User: The target is a bacterial lysophospholipase L1-like esterase, with this sequence: MTRIMPIGDSITEGGSTFVTYRVPLAEKLAKAGYQAEFVGSRQSFGLRHEGYGGKNAEFLAATVPANFQKFPAEVVLIHAGHNHFVEEKPVAGILAATESLITALRTIDPKVVVLLAQVIPAGKLPKYAYIPELNVGLAALAKRLKVIGVDQATGFDWHTDTIADHVHPNAQGAEKLALRWFDALQRVVERR

The starting design is a 64-residue minibinder: MSKEEEEKLDEFYDEYYERQEDGTIKTEEDAIKFFREYFGGFSEETQKYLIEILEFFLEEFRKR

Computed backbone of the complex, before any changes:
Amino acid sequence: MTRIMPIGDSITEGGSTFVTYRVPLAEKLAKAGYQAEFVGSRQSFGLRHEGYGGKNAEFLAATVPANFQKFPAEVVLIHAGHNHFVEEKPVAGILAATESLITALRTIDPKVVVLLAQVIPAGKLPKYAYIPELNVGLAALAKRLKVIGVDQATGFDWHTDTIADHVHPNAQGAEKLALRWFDALQRVVERR
Amino acid sequence: MSKEEEEKLDEFYDEYYERQEDGTIKTEEDAIKFFREYFGGFSEETQKYLIEILEFFLEEFRKR
């Protein structure tokens, strides 16, 4: 049984008007015969997680490591970078927080497998205009830290893949996220 | 921009999109009217940012 901790914000947690990628991902893992379960301190849609709606990467870096000790996992999925405005110039801070998070997790469990997403784009422009720059940094960070980078941004279109707020995935967007996570997980999760 | 105004601005985006969904905002004129309704509720610093947002919203109409 492989324990997977989904780490992030509302895109990981889900909400009352949108689903999370965790639902179709769990279905894909089960249909493919993987022995996997989601873990974390929180639960939504019947699936555990470590997603925090409205919170940024800095919050995750401060909060998640303690919960990782309580709810250990062999694999973590990190999708974080939203919940800033472009004029904050948030890229450097998000990257520093993400590195701090990964380092803390590896200190707790040096064998943890980290999948680090380049994050989905969003509307509400120019609020989220920093995301393309952030994603260049996240790809470079994954390579430097020798963790598994997962490109969730390419092919994600916020005009068609989000609910009316142009930020949170609709069913089609959640399916796109789930497929990219599933493809990456097949290389690290053992079948029964 | 204060954190209180950031939260108000997120609500502003959400209200705009809801009015697009229900058909209340269909034209550039509707969008400008919506912005006028909310503009005075923000500080002068944030009003400059609202002008930038309006520019993006009007550009979206021109892509249609």

Where does it sit on the target?

Reply: On a site made mostly of loops. Binder helices 1 and 3 cover the target's hydrophobic Phe85, Leu125 and Pro126, while binder Asp10 and Asp14 form salt bridges with target lysines. All structures and binding effects here are computed predictions, not laboratory measurements.

User: How does Y13W with E52D look for binding?

Reply: Very poor; predicted binding deteriorates sharply. Binder Tyr13 originally hydrogen-bonds to the backbone of target Lys124 and Leu125, and Glu52 rests on target Pro126. The mutant cannot be placed reliably. Tryptophan lacks the hydroxyl and aspartate has less reach, so either could be responsible.

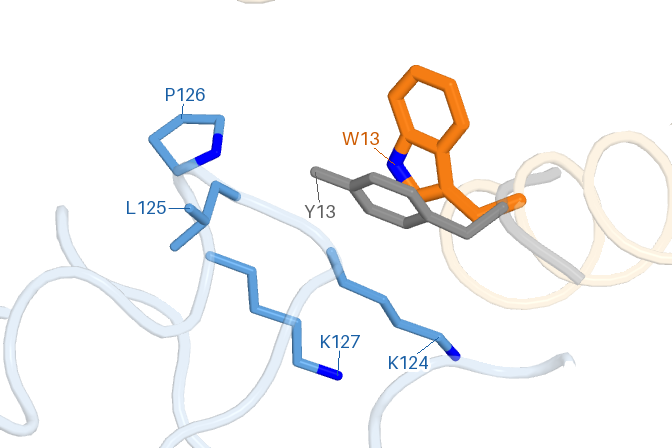
Y13W overlaid on the earlier pose near target Lys124 to Lys127, with the old side chain gray, the new one orange and target residues blue. In every panel, a dashed line is a polar contact in that particular model; a bond that most other predictions lack is treated as absent in the text.

User: Characterise the binding outcome of E6K.

Reply: Greatly improved predicted binding, making this the parent sequence on which mutations now build. Glu6, in helix 1, sits near the like-charged target Glu88. Lysine forms a salt bridge there and still touches target Phe85. Turning repulsion into attraction probably explains the gain. Binder Met1, Asp10 and Tyr13 also gather against Phe85, although two hydrogen bonds to the target's Lys124 backbone disappear.

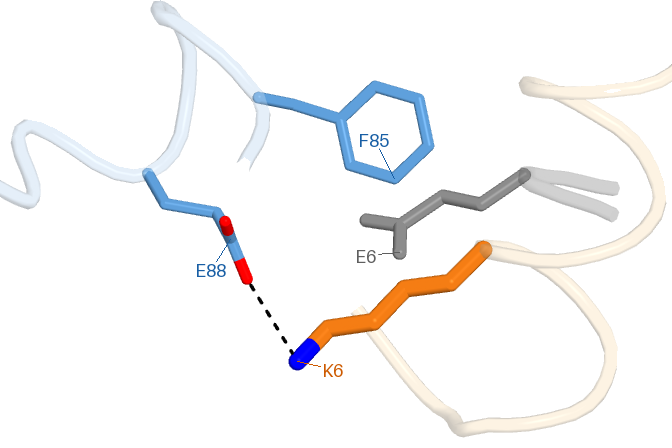
E6K beside target Phe85 and Glu88.

User: What happens to binding in the F56H mutant?

Reply: It is predicted to fall steeply. Phe56, in helix 3, covers target Leu125 and Pro126, whereas histidine reaches only Pro126. In this setting, the smaller, more polar ring seems to cover the hydrophobic patch less well.

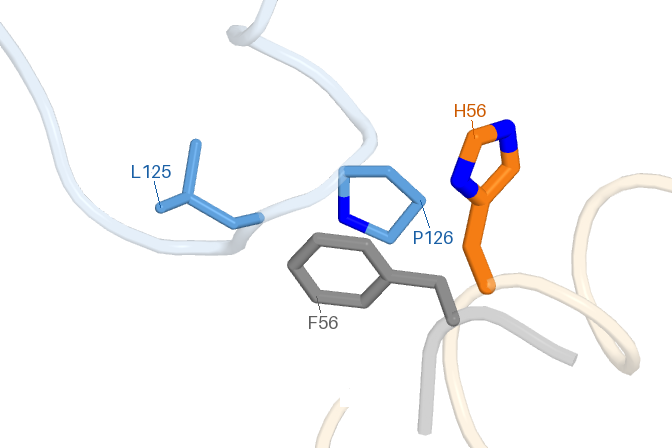
F56H beside target Leu125 and Pro126.

User: Does L9V with F56H bind more tightly or more loosely than the parent sequence?

Reply: More tightly, by prediction, and both mutations carry forward. Val9, in helix 1, touches target Phe85 as leucine does, but the pose shifts. His56 reaches both target Leu125 and Pro126, and binder Tyr13 gains hydrogen bonds to the target's Lys124 and Leu125 backbone. Since F56H alone does badly, the smaller valine may let the binder settle where histidine fits.

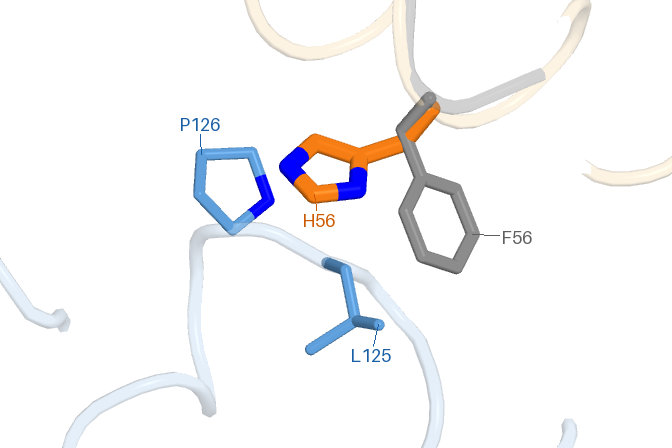
F56H near target Leu125 and Pro126, with the old binder overlaid on the new pose.

User: How does M1W with K6G look?

Reply: Very poor; modelled binding drops heavily, with no dependable pose. In the parent sequence, Met1 and Lys6 both lie against target Phe85, and Lys6 pairs with target Glu88. Glycine cannot make that salt bridge and tends to weaken helices, though the bulky terminal tryptophan may contribute too.

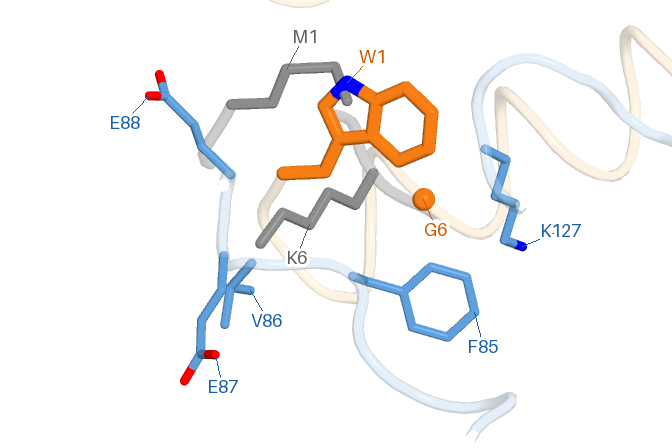
M1W and K6G near target Phe85, Glu87 and Glu88.

User: Characterise the outcome of Q20E with E52M.

Reply: Improved predicted binding, and both join the parent sequence. Met52, in helix 3, keeps glutamate's contact with target Pro126, and its nonpolar chain plausibly suits that ring better. Glu20 grazes target His166, where Gln20 has no stable contact. Binder Glu21 also meets target Ala164, and His56 trades its Pro126 contact for a hydrogen bond to the target's Gly123 backbone. Neither mutation can take sole credit.

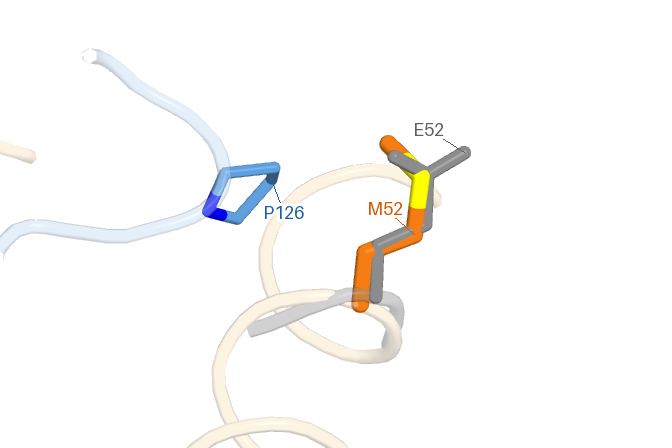
E52M beside target Pro126.

User: What happens to binding with Y13K and E21R?

Reply: It is expected to plunge, and the mutant has no reliable placement. Binder Tyr13 nestles against target Lys124, Leu125 and Lys127, hydrogen-bonding to the backbone of the latter two. Lysine would put positive charge between two target lysines. Arg21 may also disturb the contact Glu21 makes with target Ala164.

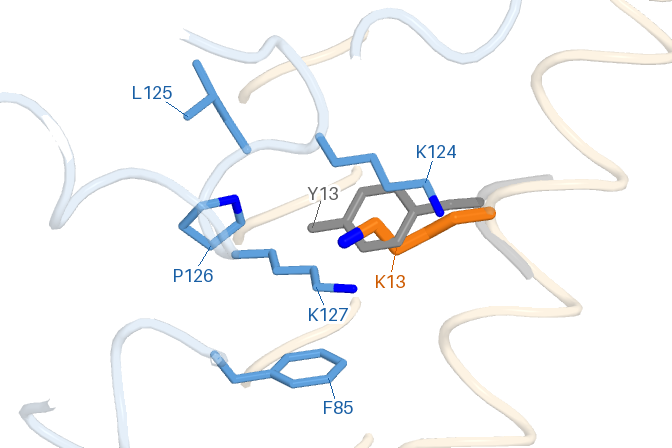
Y13K overlaid on the earlier pose near target Phe85 and Lys124 to Lys127.

User: Is E60M tighter or looser than the parent sequence?

Reply: Looser, by prediction. Glu60, in helix 3, leans on target Trp158 and hydrogen-bonds to target His159. Methionine keeps the first contact but loses the bond, suggesting that the polar tip matters. Hydrogen bonds from binder Tyr13 and His56 to the target's Lys127 and Gly123 backbone also go.

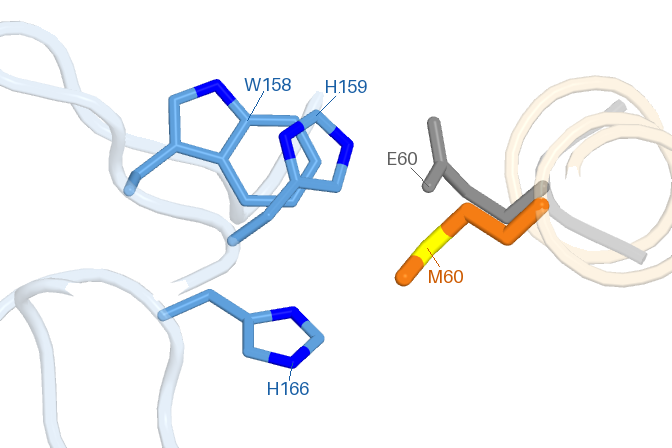
E60M beside target Trp158, His159 and His166.

User: How does E20Y look for binding?

Reply: Very poor; computed binding deteriorates greatly. Glu20, in helix 1, only brushes target His166, and tyrosine finds no lasting partner. Hydrogen bonds elsewhere move from the target's Gly123 and Lys127 backbone to that of Lys124. The local contacts do not explain so large a loss.

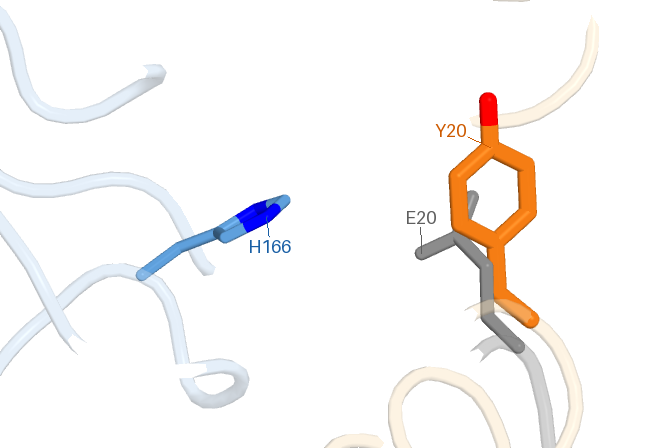
E20Y near target His166.

User: Characterise the outcome of E29D with Y49F.

Reply: Improved predicted binding, so both carry forward. Tyr49, in helix 3, touches target Phe85 and Pro126 and hydrogen-bonds to the Lys127 backbone. Phenylalanine gives up that bond but fits against all three, plus target Val86. Binder Met1 also gains a backbone hydrogen bond to target Glu87. Position 29, in helix 2, stays off the interface, so better nonpolar packing is a plausible cause, though Y49F is not tested alone.

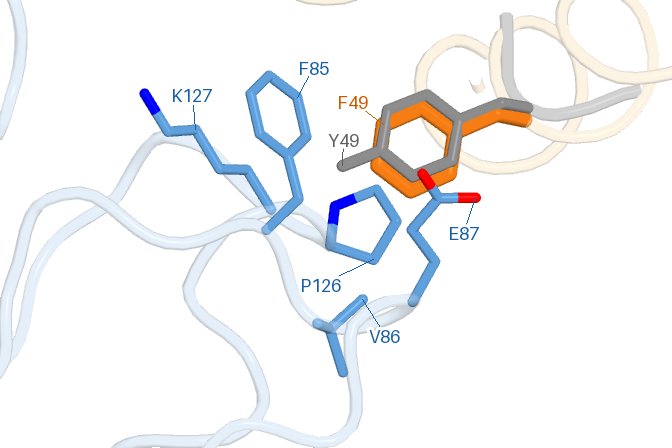
Y49F among target Phe85, Val86, Glu87, Pro126 and Lys127.

User: What happens to binding with V9T and D10T?

Reply: It is predicted to drop sharply, leaving no trustworthy pose. Binder Val9 and Asp10 both touch target Phe85, and Asp10 bridges to target Lys124 and Lys127. One threonine adds polarity beside the aromatic ring and the other removes a paired charge; either could hurt.

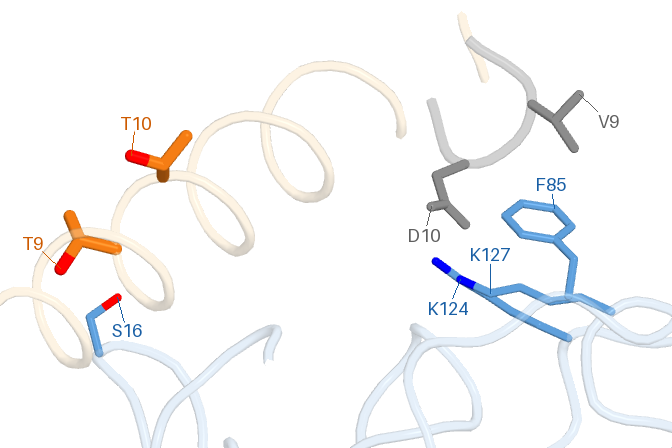
V9T and D10T overlaid on the earlier pose near target Phe85, Lys124 and Lys127.

User: Does R36M with R64K bind more tightly or more loosely?

Reply: Neither; it is predicted to bind about as well, and the parent sequence stays. Binder position 36, in helix 2, and position 64, at the chain's end, make no persistent target contact before or after.

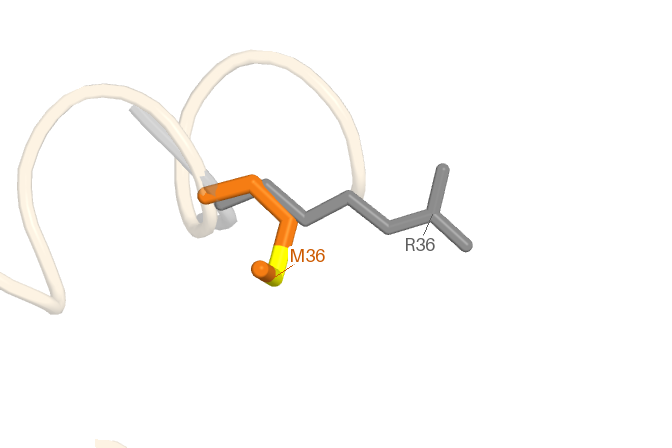
R36M, with no target residue close enough to draw.

User: How does E20N with E21I look?

Reply: Very poor; predicted binding weakens greatly. Asn20 loses the glancing contact with target His166, and Ile21 skims that histidine instead of resting on target Ala164. The pose shifts, and binder Met1 leaves target Phe85 and Glu87. New contacts elsewhere apparently fail to compensate, and the two mutations' effects cannot be separated.

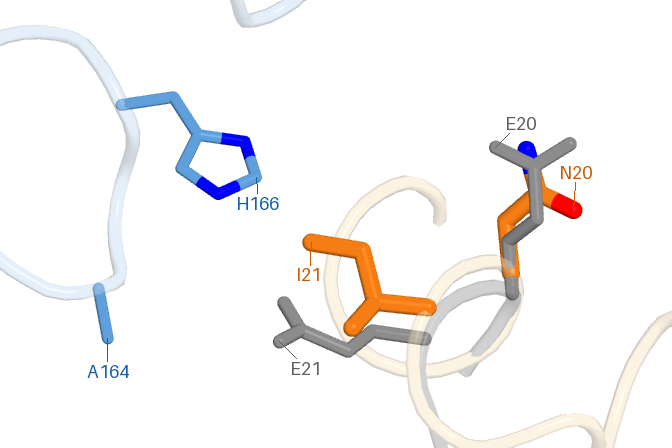
E20N and E21I near target Ala164 and His166, with the old binder overlaid on the new pose.

User: Characterise the binding outcome of Y17H.

Reply: Severely impaired binding, as modelled. Tyr17, in helix 1, lies against target Asp165 and His166 and hydrogen-bonds to the Gly123 backbone. Histidine only grazes target Ala164 and His166, so its smaller, more polar ring probably fills this space poorly.

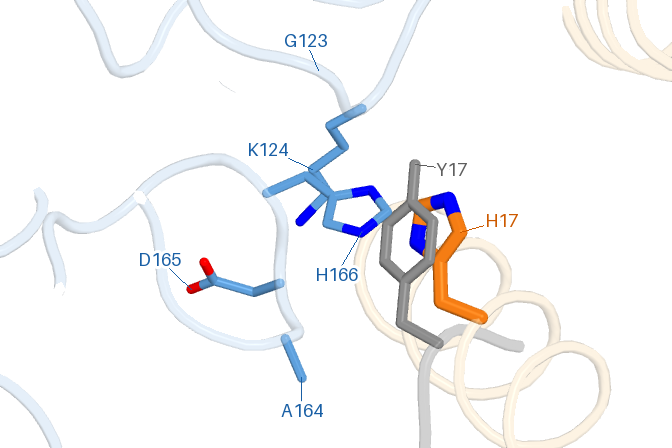
Y17H near target Gly123, Ala164, Asp165 and His166.

User: What happens to binding with Y17F and I53V?

Reply: It is expected to stay put, and neither is kept. Phe17 loses the hydrogen bond to target Gly123 but still covers Asp165 and His166, suggesting that the ring matters more than the hydroxyl. In helix 3, Val53 retains isoleucine's contact with target Pro126.

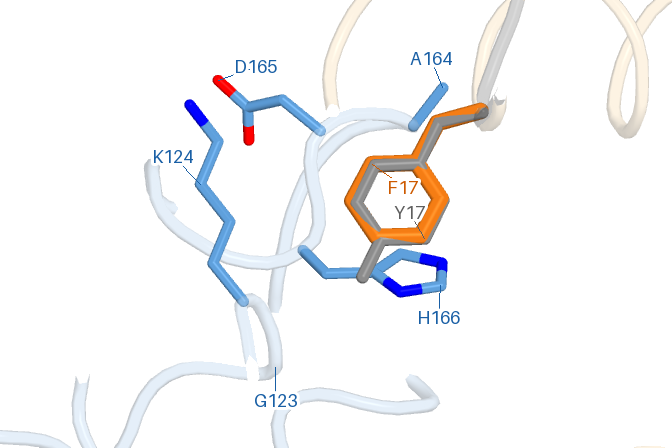
Y17F near target Gly123, Asp165 and His166.

User: Is Y17F with K33A tighter or looser than the parent sequence?

Reply: Neither; predicted binding is similar, and the parent sequence stands. Phe17 again preserves tyrosine's packing without its hydrogen bond. Binder position 33, in helix 2, has no regular target partner as lysine or alanine.

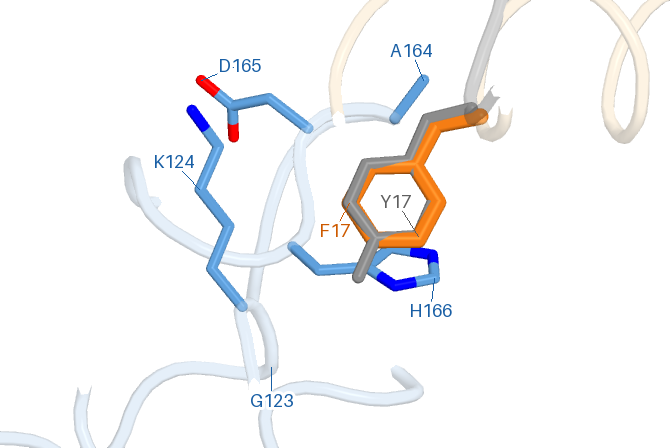
Y17F beside target Gly123, Lys124, Asp165 and His166.

User: How does Y13F with E45K look?

Reply: Very poor; computed binding falls steeply, and no convincing pose emerges. Binder Glu45, in helix 3, sits near target Glu87, so lysine might be expected to relieve repulsion. Phe13, however, lacks the hydroxyl that Tyr13 can offer the target's Leu125 and Lys127 backbone. That loss is the likelier cause, although E45K cannot be excluded.

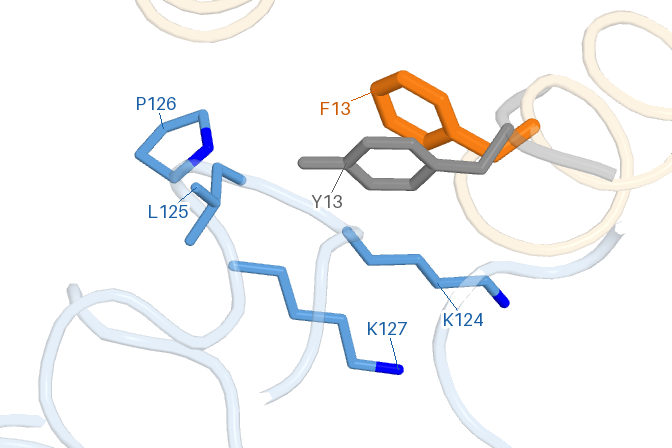
Y13F overlaid on the earlier pose near target Lys124 to Lys127.

User: Characterise the outcome of V9I with Y17F.

Reply: Essentially unchanged predicted binding, so neither carries forward. Ile9 touches target Phe85 as valine does, and Phe17 stays against target Asp165 and His166 without the Gly123 bond. There seems to be room for a slightly larger branched side chain at position 9.

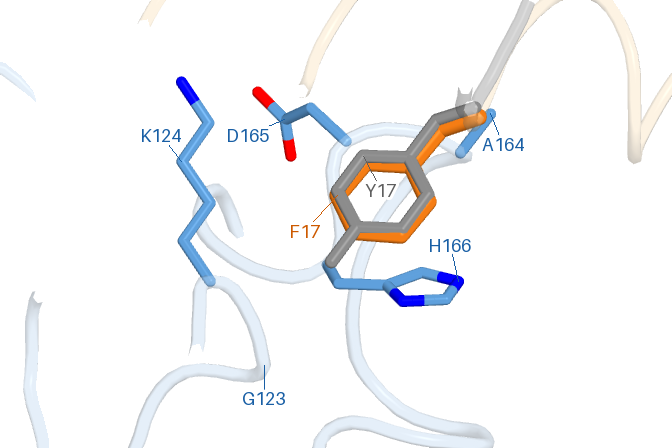
Y17F among target Gly123, Ala164, Asp165 and His166.

User: Which design is best overall, and what does this target want from a binder?

Reply: The best carries E6K, L9V, Q20E, E29D, Y49F, E52M and F56H. It has a confidently modelled interface and is predicted to bind far better than the start. Its sequence is: MSKEEKEKVDEFYDEYYEREEDGTIKTEDDAIKFFREYFGGFSEETQKFLIMILEHFLEEFRKR

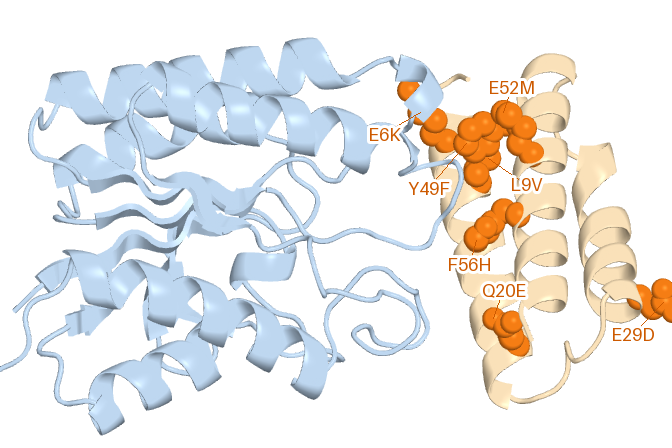
The final complex, with the target pale blue, the binder pale orange and side chains that differ from the start as orange spheres.

Along helix 1, the predictions favor complementary charges: Lys6 facing target Glu87 and Glu88, Asp10 facing target Lys124 and Lys127, and Asp14 also pairing with Lys124. They favor tyrosine at binder position 13 to bond with the target backbone, though each replacement there comes with a second mutation. At position 17, either tyrosine or phenylalanine serves.

Around target Phe85 and Pro126, they favor nonpolar binder side chains: valine or isoleucine at 9, with Phe49, Met52 and Ile53. At the edges, they favor keeping binder Glu20 and Glu21, and Glu60 for its bond to target His159. Binder His56 depends on context, faring well with Val9 and badly with Leu9.

The predictions argue against placing an acid at binder position 6, removing the salt bridges, replacing Tyr13, or putting histidine at 17 or tyrosine at 20.